# Substitutions in a nanobody designed against an epoxide hydrolase

The target was an epoxide hydrolase from Marasmiaceae, or possibly one domain of it: MTTTAERDALISVLCQSWHWDSNDEHMIIFEAGGTGQLISRAEMNVWIASQFIWKALDSTSAPVSRNQLCIEMQLTETRVPPWDSPSFTGRINEQVLTREAFVPKLYVITLERGTFLTSLDTQYKHKGGPEYSFQMTFDRSPYPPREEWREPEGGPETLKIWEKKTFCAGKIEGGEKKSWFKNLFQ

The starting nanobody (VHH), numbered sequentially along the chain, was: QVQLVESGGGLVQAGGSLRLSCAASGFIFGLSAMGWYRQAPGKEREFVAAILSGGDDTYYADSVKGRFTISRDNAKNTVYLQMNSLKPEDTAVYYCAVVDLSSRDPSKYKMYWGQGTQVTVSS

A model of the two together, with the target as the first chain:
């Protein structure tokens, strides 16, 4: 259904930094060339700082709309900066996740253009929070589900890491954030 | 190939209502902004209303605020303009417009236009 040019445009939008919150505690980055980064942290704790590999799949008939992509994504044990430093001693990635977290998984993602708050700010109705011009929604969280955590009961359970599936990108900077859309038309 | 086809225009009495539709194709509807302009005889084309594809962001010209409502159906790739409390000064050709927002580079935003549909409001 989606043309090659449309699919390339979706991939171009995908390849940027995506935020669940405005403090970069829970974020995902897609990079051209088939790599990316998945991060989940809070205060002094880091649970996931994984380089992942990904590819866009040719749709068989799974996507129902033209603003969706089907992707394969596989977390790796490879640590991303700054948590790849020899001086970092925390337990992350394979030390907190089971082996099942690192198998390839299929996702359908939806990409939208608009004016968005982060998922965190939406939950707390922080109307004055930073605004973003893109939103990405996974059909299921890119974070491993609860059963793929070795010790989910503490911080991961409190933060509901495995429920986080809506991210935003393209922070709207400058004075009249709300007027950027209005200016498209005059 | 971007295509925009307006429908729903016609003749209506003052105080009446009409609903315009714009069927859209040839771009990623979920990565766009769409809107309506109008042009009365002897006047320049003027902005009426706009909506972003994501979220519920809308924007209206002051002359139609409170009377007109823009909406969308992403499953049908269609945008609507519900026009209530119509006045003779609303008489114009109404044009659907789209801005393709699939690029992160604002210099690549391009606006496309439909052919227009006539709305005539009689007193």
């Amino acid at each position: 259904m989606t043309t090659t040019a449309e699919r390339d445009a979706l991939i171009s939008v995908l390849c940027q930094s995506w935020h669940w919150d405005s403090n970069d505690e829970h974020m995902i980055i897609f990079e051209a060339g088939g790599t990316g980064q998945l991060i989940s942290r809070a205060e002094m704790n880091v649970w996931i700082a994984s380089q992942f590999i990904w590819k866009a799949l040719d749709s068989t008939s799974a996507p129902v709309s033209r603003n969706q992509l089907c992707i394969e994504m596989q977390l790796t044990e490879t640590r991303v900066p700054p948590w790849d430093s020899p001086s970092f001693t925390g337990r992350i990635n394979e030390q907190v996740l089971t082996r099942e977290a690192f198998v390839p998984k299929l996702y359908v993602i939806t990409l939208e253009r608009g004016t968005f708050l982060t998922s965190l700010d939406t939950q707390y109705k922080h109307k004055g929070g930073p605004e973003y011009s893109f939103q990405m929604t996974f059909d299921r969280s890119p974070y491993p589900p609860r059963e793929e955590w070795r010790e989910p009961e503490g911080g991961p359970e409190t933060l509901k890491i495995w429920e986080k599936k809506t991210f935003c990108a393209g922070k709207i900077e400058g004075g009249e954030k709300k007027s950027w859309f209005k200016n498209l038309f005059q | 190939q971007v295509q925009l086809v307006e429908s729903g225009g016609g003749l209506v009495q003052a105080g009446g209502s009409l609903r315009l539709s714009c069927a859209a194709s040839g771009f990623i509807f979920g990565l766009s902004a769409m809107g309506w302009y109008r042009q009365a005889p002897g006047k320049e084309r003027e902005f009426v209303a706009a909506i972003l594809s994501g979220g519920d962001d809308t924007y209206y010209a002051d002359s139609v605020k409170g009377r007109f409502t823009i909406s969308r159906d992403n499953a049908k790739n269609t945008v609507y303009l519900q026009m209530n409390s119509l006045k003779p000064e609303d008489t114009a050709v109404y044009y659907c417009a789209v801005v393709d927002l699939s690029s992160r580079d604002p210099s690549k935003y391009k606006m496309y236009w439909g052919q227009g549909t006539q709305v005539t409001v009689s007193s």

All structures were computed, and every effect on binding was a prediction drawn from them rather than a measurement.

1. R104N, in CDR3, was predicted to leave binding about the same. The binder's Arg104 had rested against the target's Gln16 and Phe134, and the shorter, neutral asparagine kept only Phe134. This suggested that neither the positive charge nor the reach to Gln16 contributed much. The starting design remained the template, the best design so far and the basis for the next mutant.

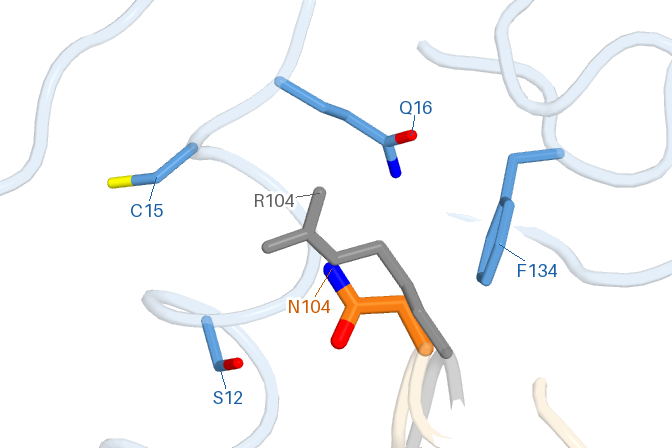
R104N near the target's Gln16 and Phe134, with the old side chain in gray, the new one in orange and target residues in blue. These views use one predicted model apiece and draw its polar contacts as dashes; the discussion ignores those that don't recur across predictions.

2. G54N, in CDR2, was predicted to impair binding. The binder's Gly54 had formed a main-chain hydrogen bond with the backbone of the target's Arg113. Asparagine lost that bond and only grazed the target from Glu112 to Phe116. Glycine lets two backbones approach closely, and an added side chain probably disturbed that approach. The template was unchanged.

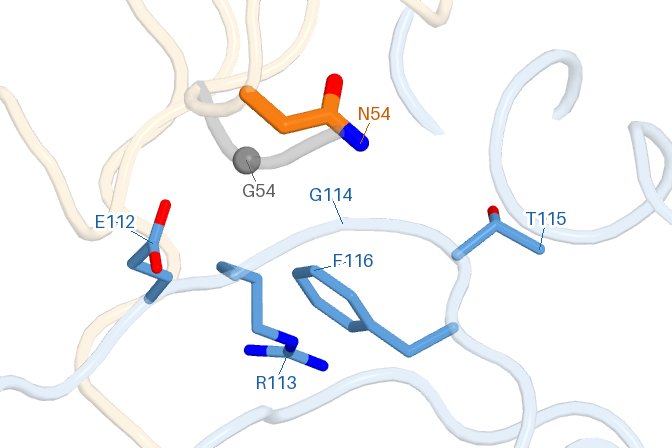
G54N beside target residues Glu112 to Phe116.

3. A50I was predicted to impair binding severely, and it was discarded. The binder's Ala50, in CDR2, had lain against the ring of the target's Phe185. The mutant could not be placed reliably on the target, so its contacts were unknown. Isoleucine is also nonpolar, which pointed to size as the likely problem: its branched side chain may have taken space that the ring needed.

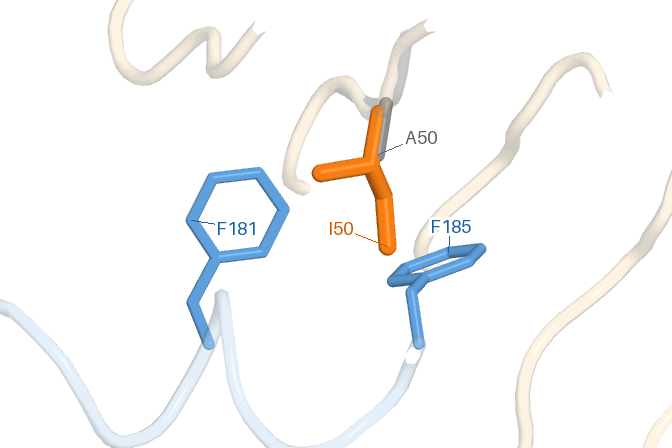
A50I laid onto the template's pose, with the target's Phe181 and Phe185.

4. With A33K, in CDR1, the prediction was a large impairment of binding, and no dependable complex emerged. The binder's Ala33 had also touched the target's Phe185, as had its Tyr37, Phe47, Val99 and Met111. Lysine would bring both length and charge into this largely nonpolar pocket, and either could have been the cause. The template kept alanine.

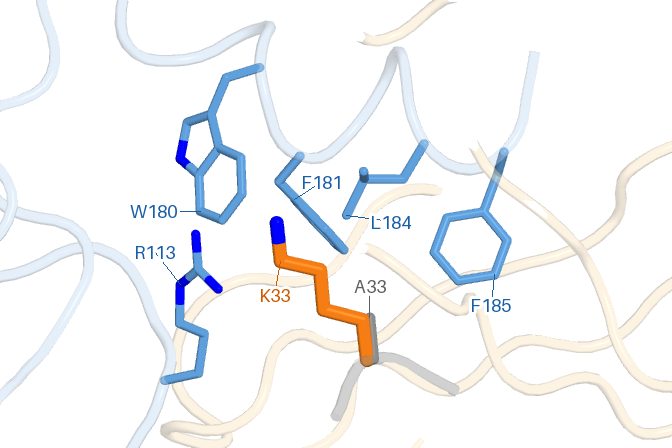
A33K laid onto the template's pose, with the target's Arg113, Trp180, Phe181, Leu184 and Phe185.

5. G26Y/Y59A/R104V was predicted to improve binding. In CDR1, Tyr26 brushed the target's Glu6 and Arg66, where glycine had brushed only Glu6. In CDR2, Ala59 kept the tyrosine's contacts with the target's Phe181 and Lys182, and in CDR3, Val104 kept the arginine's contacts with the target's Gln16 and Phe134. Such similar contacts did not explain the gain, and no single substitution could be credited. This mutant became the template.

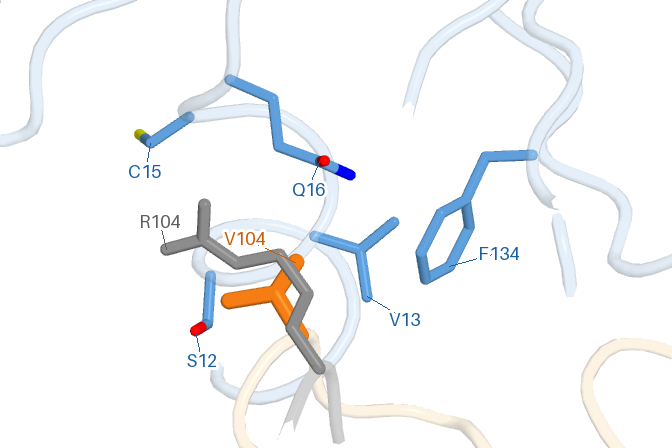
R104V near the target's Val13, Gln16 and Phe134.

6. I28A/Y109F/M111K was predicted to impair binding and was dropped. In CDR1, Ile28 had contacted the target's Glu6, Leu10 and Asn67, whereas alanine met Arg66 and Asn67. In CDR3, Phe109 stayed against the target's Leu184 but lacked the tyrosine hydroxyl and lost the hydrogen bond to its Arg113. The binder's Lys111 traded methionine's contact with the target's Phe185 for a hydrogen bond to the Leu184 backbone. Each substitution gave something up, so any could have contributed.

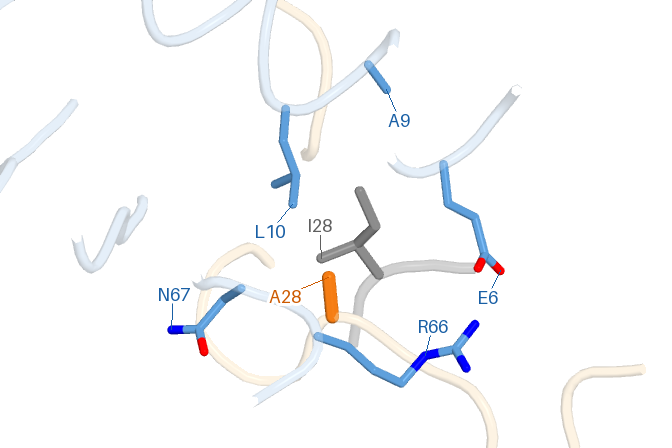
I28A near the target's Glu6, Leu10, Arg66 and Asn67.

7. L101G, in CDR3, was predicted to impair binding greatly, leaving the complex without a trustworthy model. The binder's Leu101 had hydrogen-bonded through its backbone to the target's Arg113, while its side chain lay against Arg113 and Leu184. Glycine retains the backbone groups, so the likelier causes were the missing nonpolar side chain and a more flexible loop. Leucine stayed in the template.

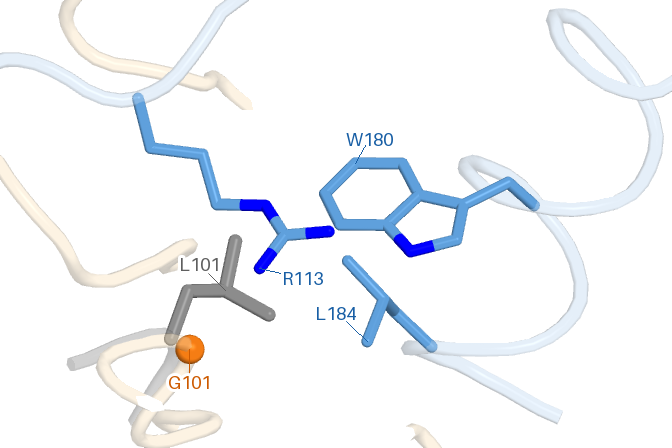
L101G with the target's Arg113, Trp180 and Leu184.

8. For the CDR1 mutant Y26K/F27G/L31I, a large impairment of binding was predicted, and its position on the target was uncertain. The binder's Tyr26 and Phe27 had only skimmed the target's Glu6 and Arg66, but its Leu31 had sat against the target strand at Leu111, Glu112 and Arg113. Isoleucine might have fitted that strand poorly, or losing the Phe27 ring might have unsettled the loop. The effects could not be separated, and none of the substitutions was kept.

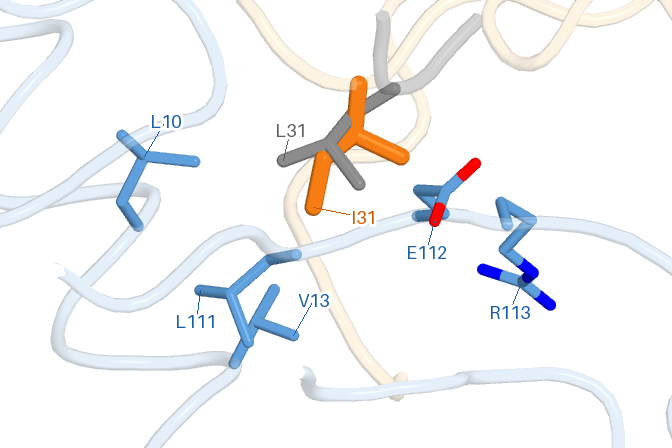
L31I near the target's Leu10, Val13, Leu111, Glu112 and Arg113.

9. A97K, at the base of CDR3, made no appreciable difference to predicted binding. Alanine had scarcely reached the target's Phe185. Lysine lay against that ring and hydrogen-bonded to the backbone of the target's Leu184, but the binder's Met111 lost its own contact with Phe185. The gain and the loss may have cancelled, and the template stayed as it was.

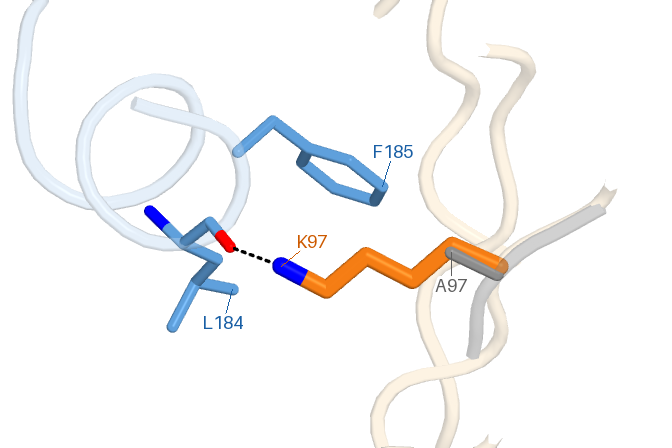
A97K with the target's Leu184 and Phe185.

10. L101I was predicted to impair binding. Like leucine, the binder's Ile101 formed a backbone hydrogen bond to the target's Arg113 and contacted Arg113 and Leu184, so the contacts did not account for the result. Isoleucine branches nearer the backbone, which may have made the fit less comfortable even with the same neighbours. The substitution was not carried forward.

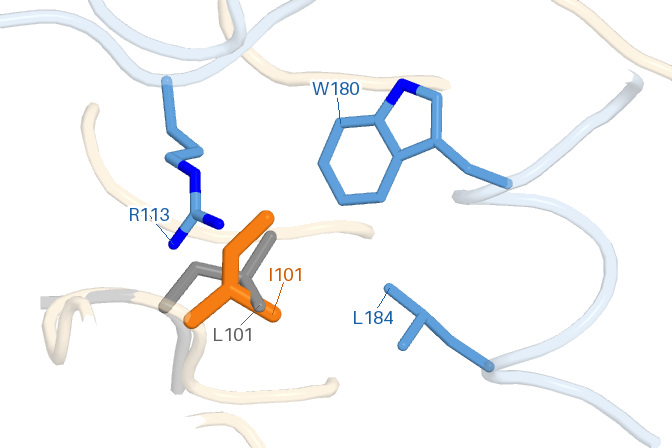
L101I with the target's Arg113, Trp180 and Leu184.

11. A severe impairment of binding was predicted for D57F, in CDR2, which yielded no credible arrangement of the two proteins. In the template, Asp57 had rested against the target's Phe181, and in the starting design it had also hydrogen-bonded to the target's Thr115. Phenylalanine might seem a natural partner for another ring, but it was perhaps too bulky or too nonpolar for this spot. Aspartate was retained.

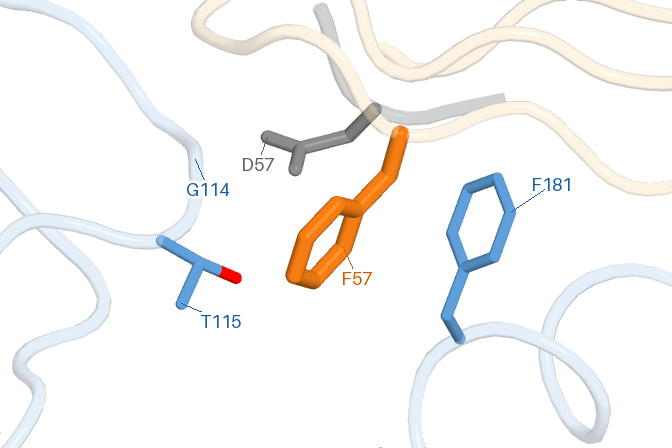
D57F with the target's Gly114, Thr115 and Phe181.

12. Y109R was predicted to impair binding sharply, and the mutant could not be positioned with confidence. The binder's Tyr109 had bridged two parts of the target, hydrogen-bonding to Arg113 and lying against Leu184. Arginine would remove the ring and bring a positive charge near the target's own arginine, probably a poor match on both counts. The template kept tyrosine.

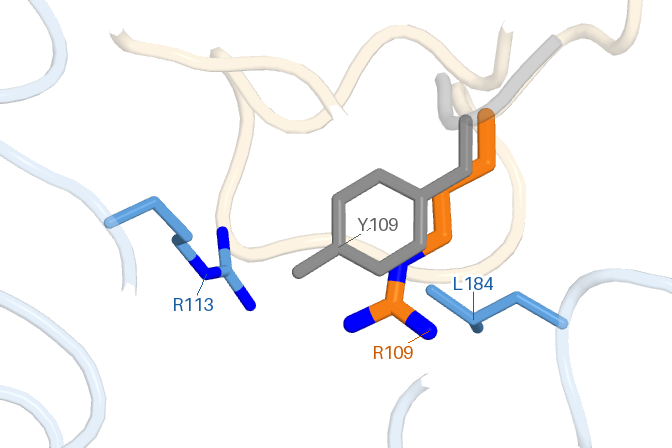
Y109R with the target's Arg113 and Leu184.

13. L101H was also predicted to impair binding heavily, with no reliable model of the complex, and it was set aside. A flat, polar imidazole replaced the leucine that had sat against the target's Arg113 and Leu184. Glycine, isoleucine and histidine had now all fared worse, suggesting that this position needed both the nonpolar bulk of leucine and its particular shape.

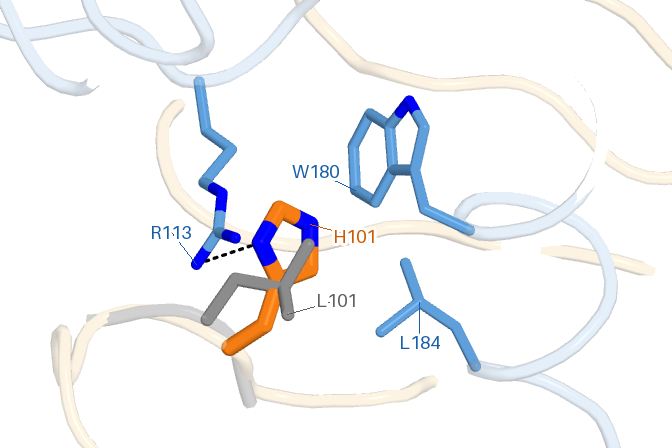
L101H with the target's Arg113, Trp180 and Leu184.

14. S103R, in CDR3, was predicted to impair binding. Both serine and arginine hydrogen-bonded through the backbone to the target's Arg113, so the contacts offered no explanation. The longer side chain gained no partner, and its positive charge may have been unwelcome near Arg113. Serine remained in the template.

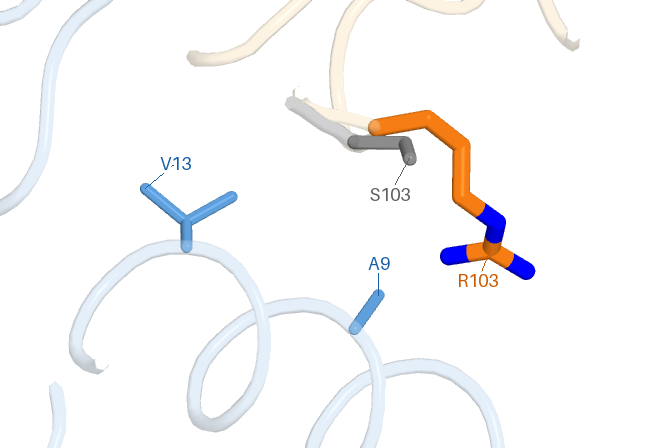
S103R near the target's Ala9 and Val13.

15. L52I, in CDR2, was predicted to improve binding. The binder's Leu52 had contacted the target's Gly114, Trp180 and Phe181, and isoleucine kept these while adding Arg113. Branching nearer the backbone probably suited the space between the target's strand and its aromatic helix residues. The same exchange had been unfavorable at binder position 101, a reminder that these isomers are not interchangeable. This mutant became the template.

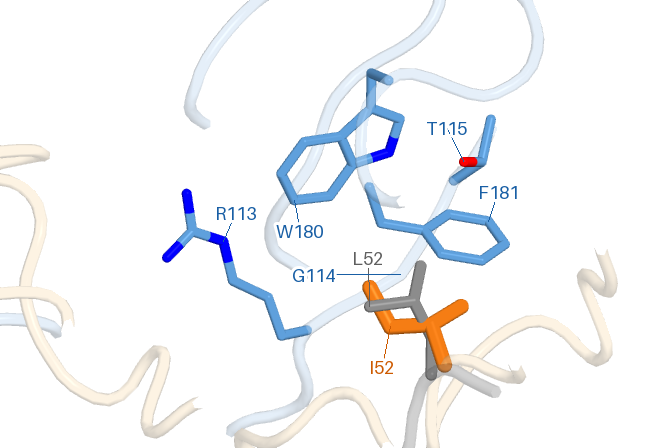
L52I with the target's Arg113, Gly114, Trp180 and Phe181.

16. Y26G, which restored the original CDR1 glycine, was predicted to improve binding. Tyr26 had by now been lying against the target's Arg66, whereas glycine only grazed its Glu6. Elsewhere, the binder's Ile28 gained contact with the target's Leu10, and its Ser53 gained a hydrogen bond to the Arg113 backbone, while its Asp57 lost a hydrogen bond to Thr115 that the template had shown. Removing the ring may have let the nanobody settle better against the target. The mutant was adopted as the template.

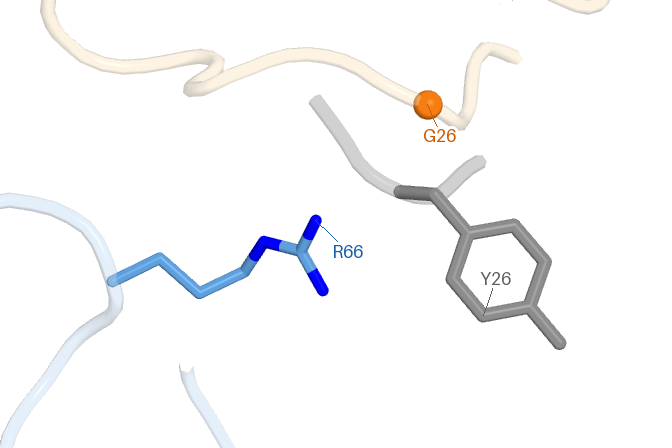
Y26G near the target's Arg66.

17. I52L/V104L/M111K was predicted to impair binding markedly and was not kept. The binder's Leu52 lost the contact with the target's Arg113, while its Leu104 met Gln16 and Phe134 just as valine had. Its Lys111 again exchanged the target's Phe185 for a hydrogen bond to the Leu184 backbone. The binder's Asp57 regained hydrogen bonds to the target's Thr115, evidently without compensating. Undoing L52I probably contributed, and M111K had appeared in an impaired mutant before, but neither was isolated here.

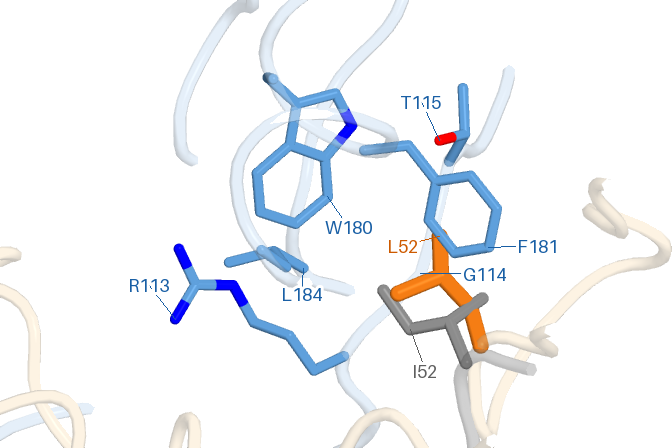
I52L with the target's Arg113, Gly114, Trp180, Phe181 and Leu184.

18. A59D, in CDR2, was predicted to leave binding essentially unchanged. Alanine and aspartate both lay against the target's Lys182. Although the charges were complementary, no salt bridge appeared, possibly because water competed for both groups. The template kept alanine.

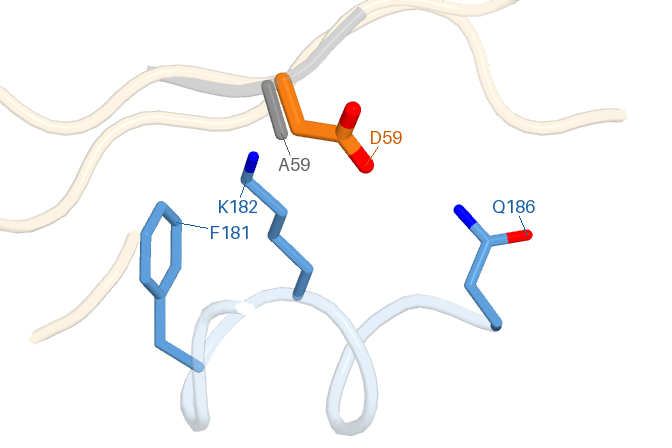
A59D with the target's Phe181, Lys182 and Gln186.

The best design overall was mutant 16, which differed from the start by L52I/Y59A/R104V. It was predicted to bind far better than the starting nanobody, although its modelled interface was only moderately confident.

Its sequence was: QVQLVESGGGLVQAGGSLRLSCAASGFIFGLSAMGWYRQAPGKEREFVAAIISGGDDTAYADSVKGRFTISRDNAKNTVYLQMNSLKPEDTAVYYCAVVDLSSVDPSKYKMYWGQGTQVTVSS

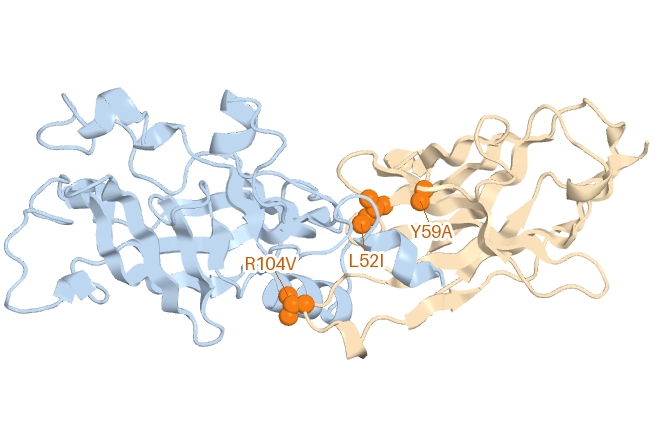
The whole final complex, with the target in pale blue, the binder in pale orange and the side chains that differ from the start as orange spheres.

The predictions favored a binder that held two features of the target together. The first was Arg113, whose backbone hydrogen-bonded to the binder's Gly30, Ser53 and Gly54. The binder's Tyr109 and the backbones of its Leu101 and Ser103 also bonded to this residue, and its Leu31 lay along the same strand. Glycine was preferred to asparagine at binder position 54, while arginine was disfavored at 103 and 109.

The second was the target's nonpolar helix face of Trp180, Phe181, Leu184 and Phe185. The binder enclosed Phe185 with small alanines at 33 and 50, aromatic Tyr37 and Phe47, and nonpolar Val99 and Met111. Its Ile52, Leu101 and Tyr109 linked this helix to Arg113, and shape mattered: isoleucine was favored at 52 and leucine at 101.

At the binder's edges, the predictions favored glycine over tyrosine at 26 and aspartate over phenylalanine at 57. Positions 59 and 104 tolerated more variety, and their alanine and valine were never credited separately. Above all, the predictions argued against crowding the Phe185 pocket at 33 or 50 and against replacing Leu101 or Tyr109. A new hydrogen bond that came at the expense of nonpolar contact brought no predicted gain.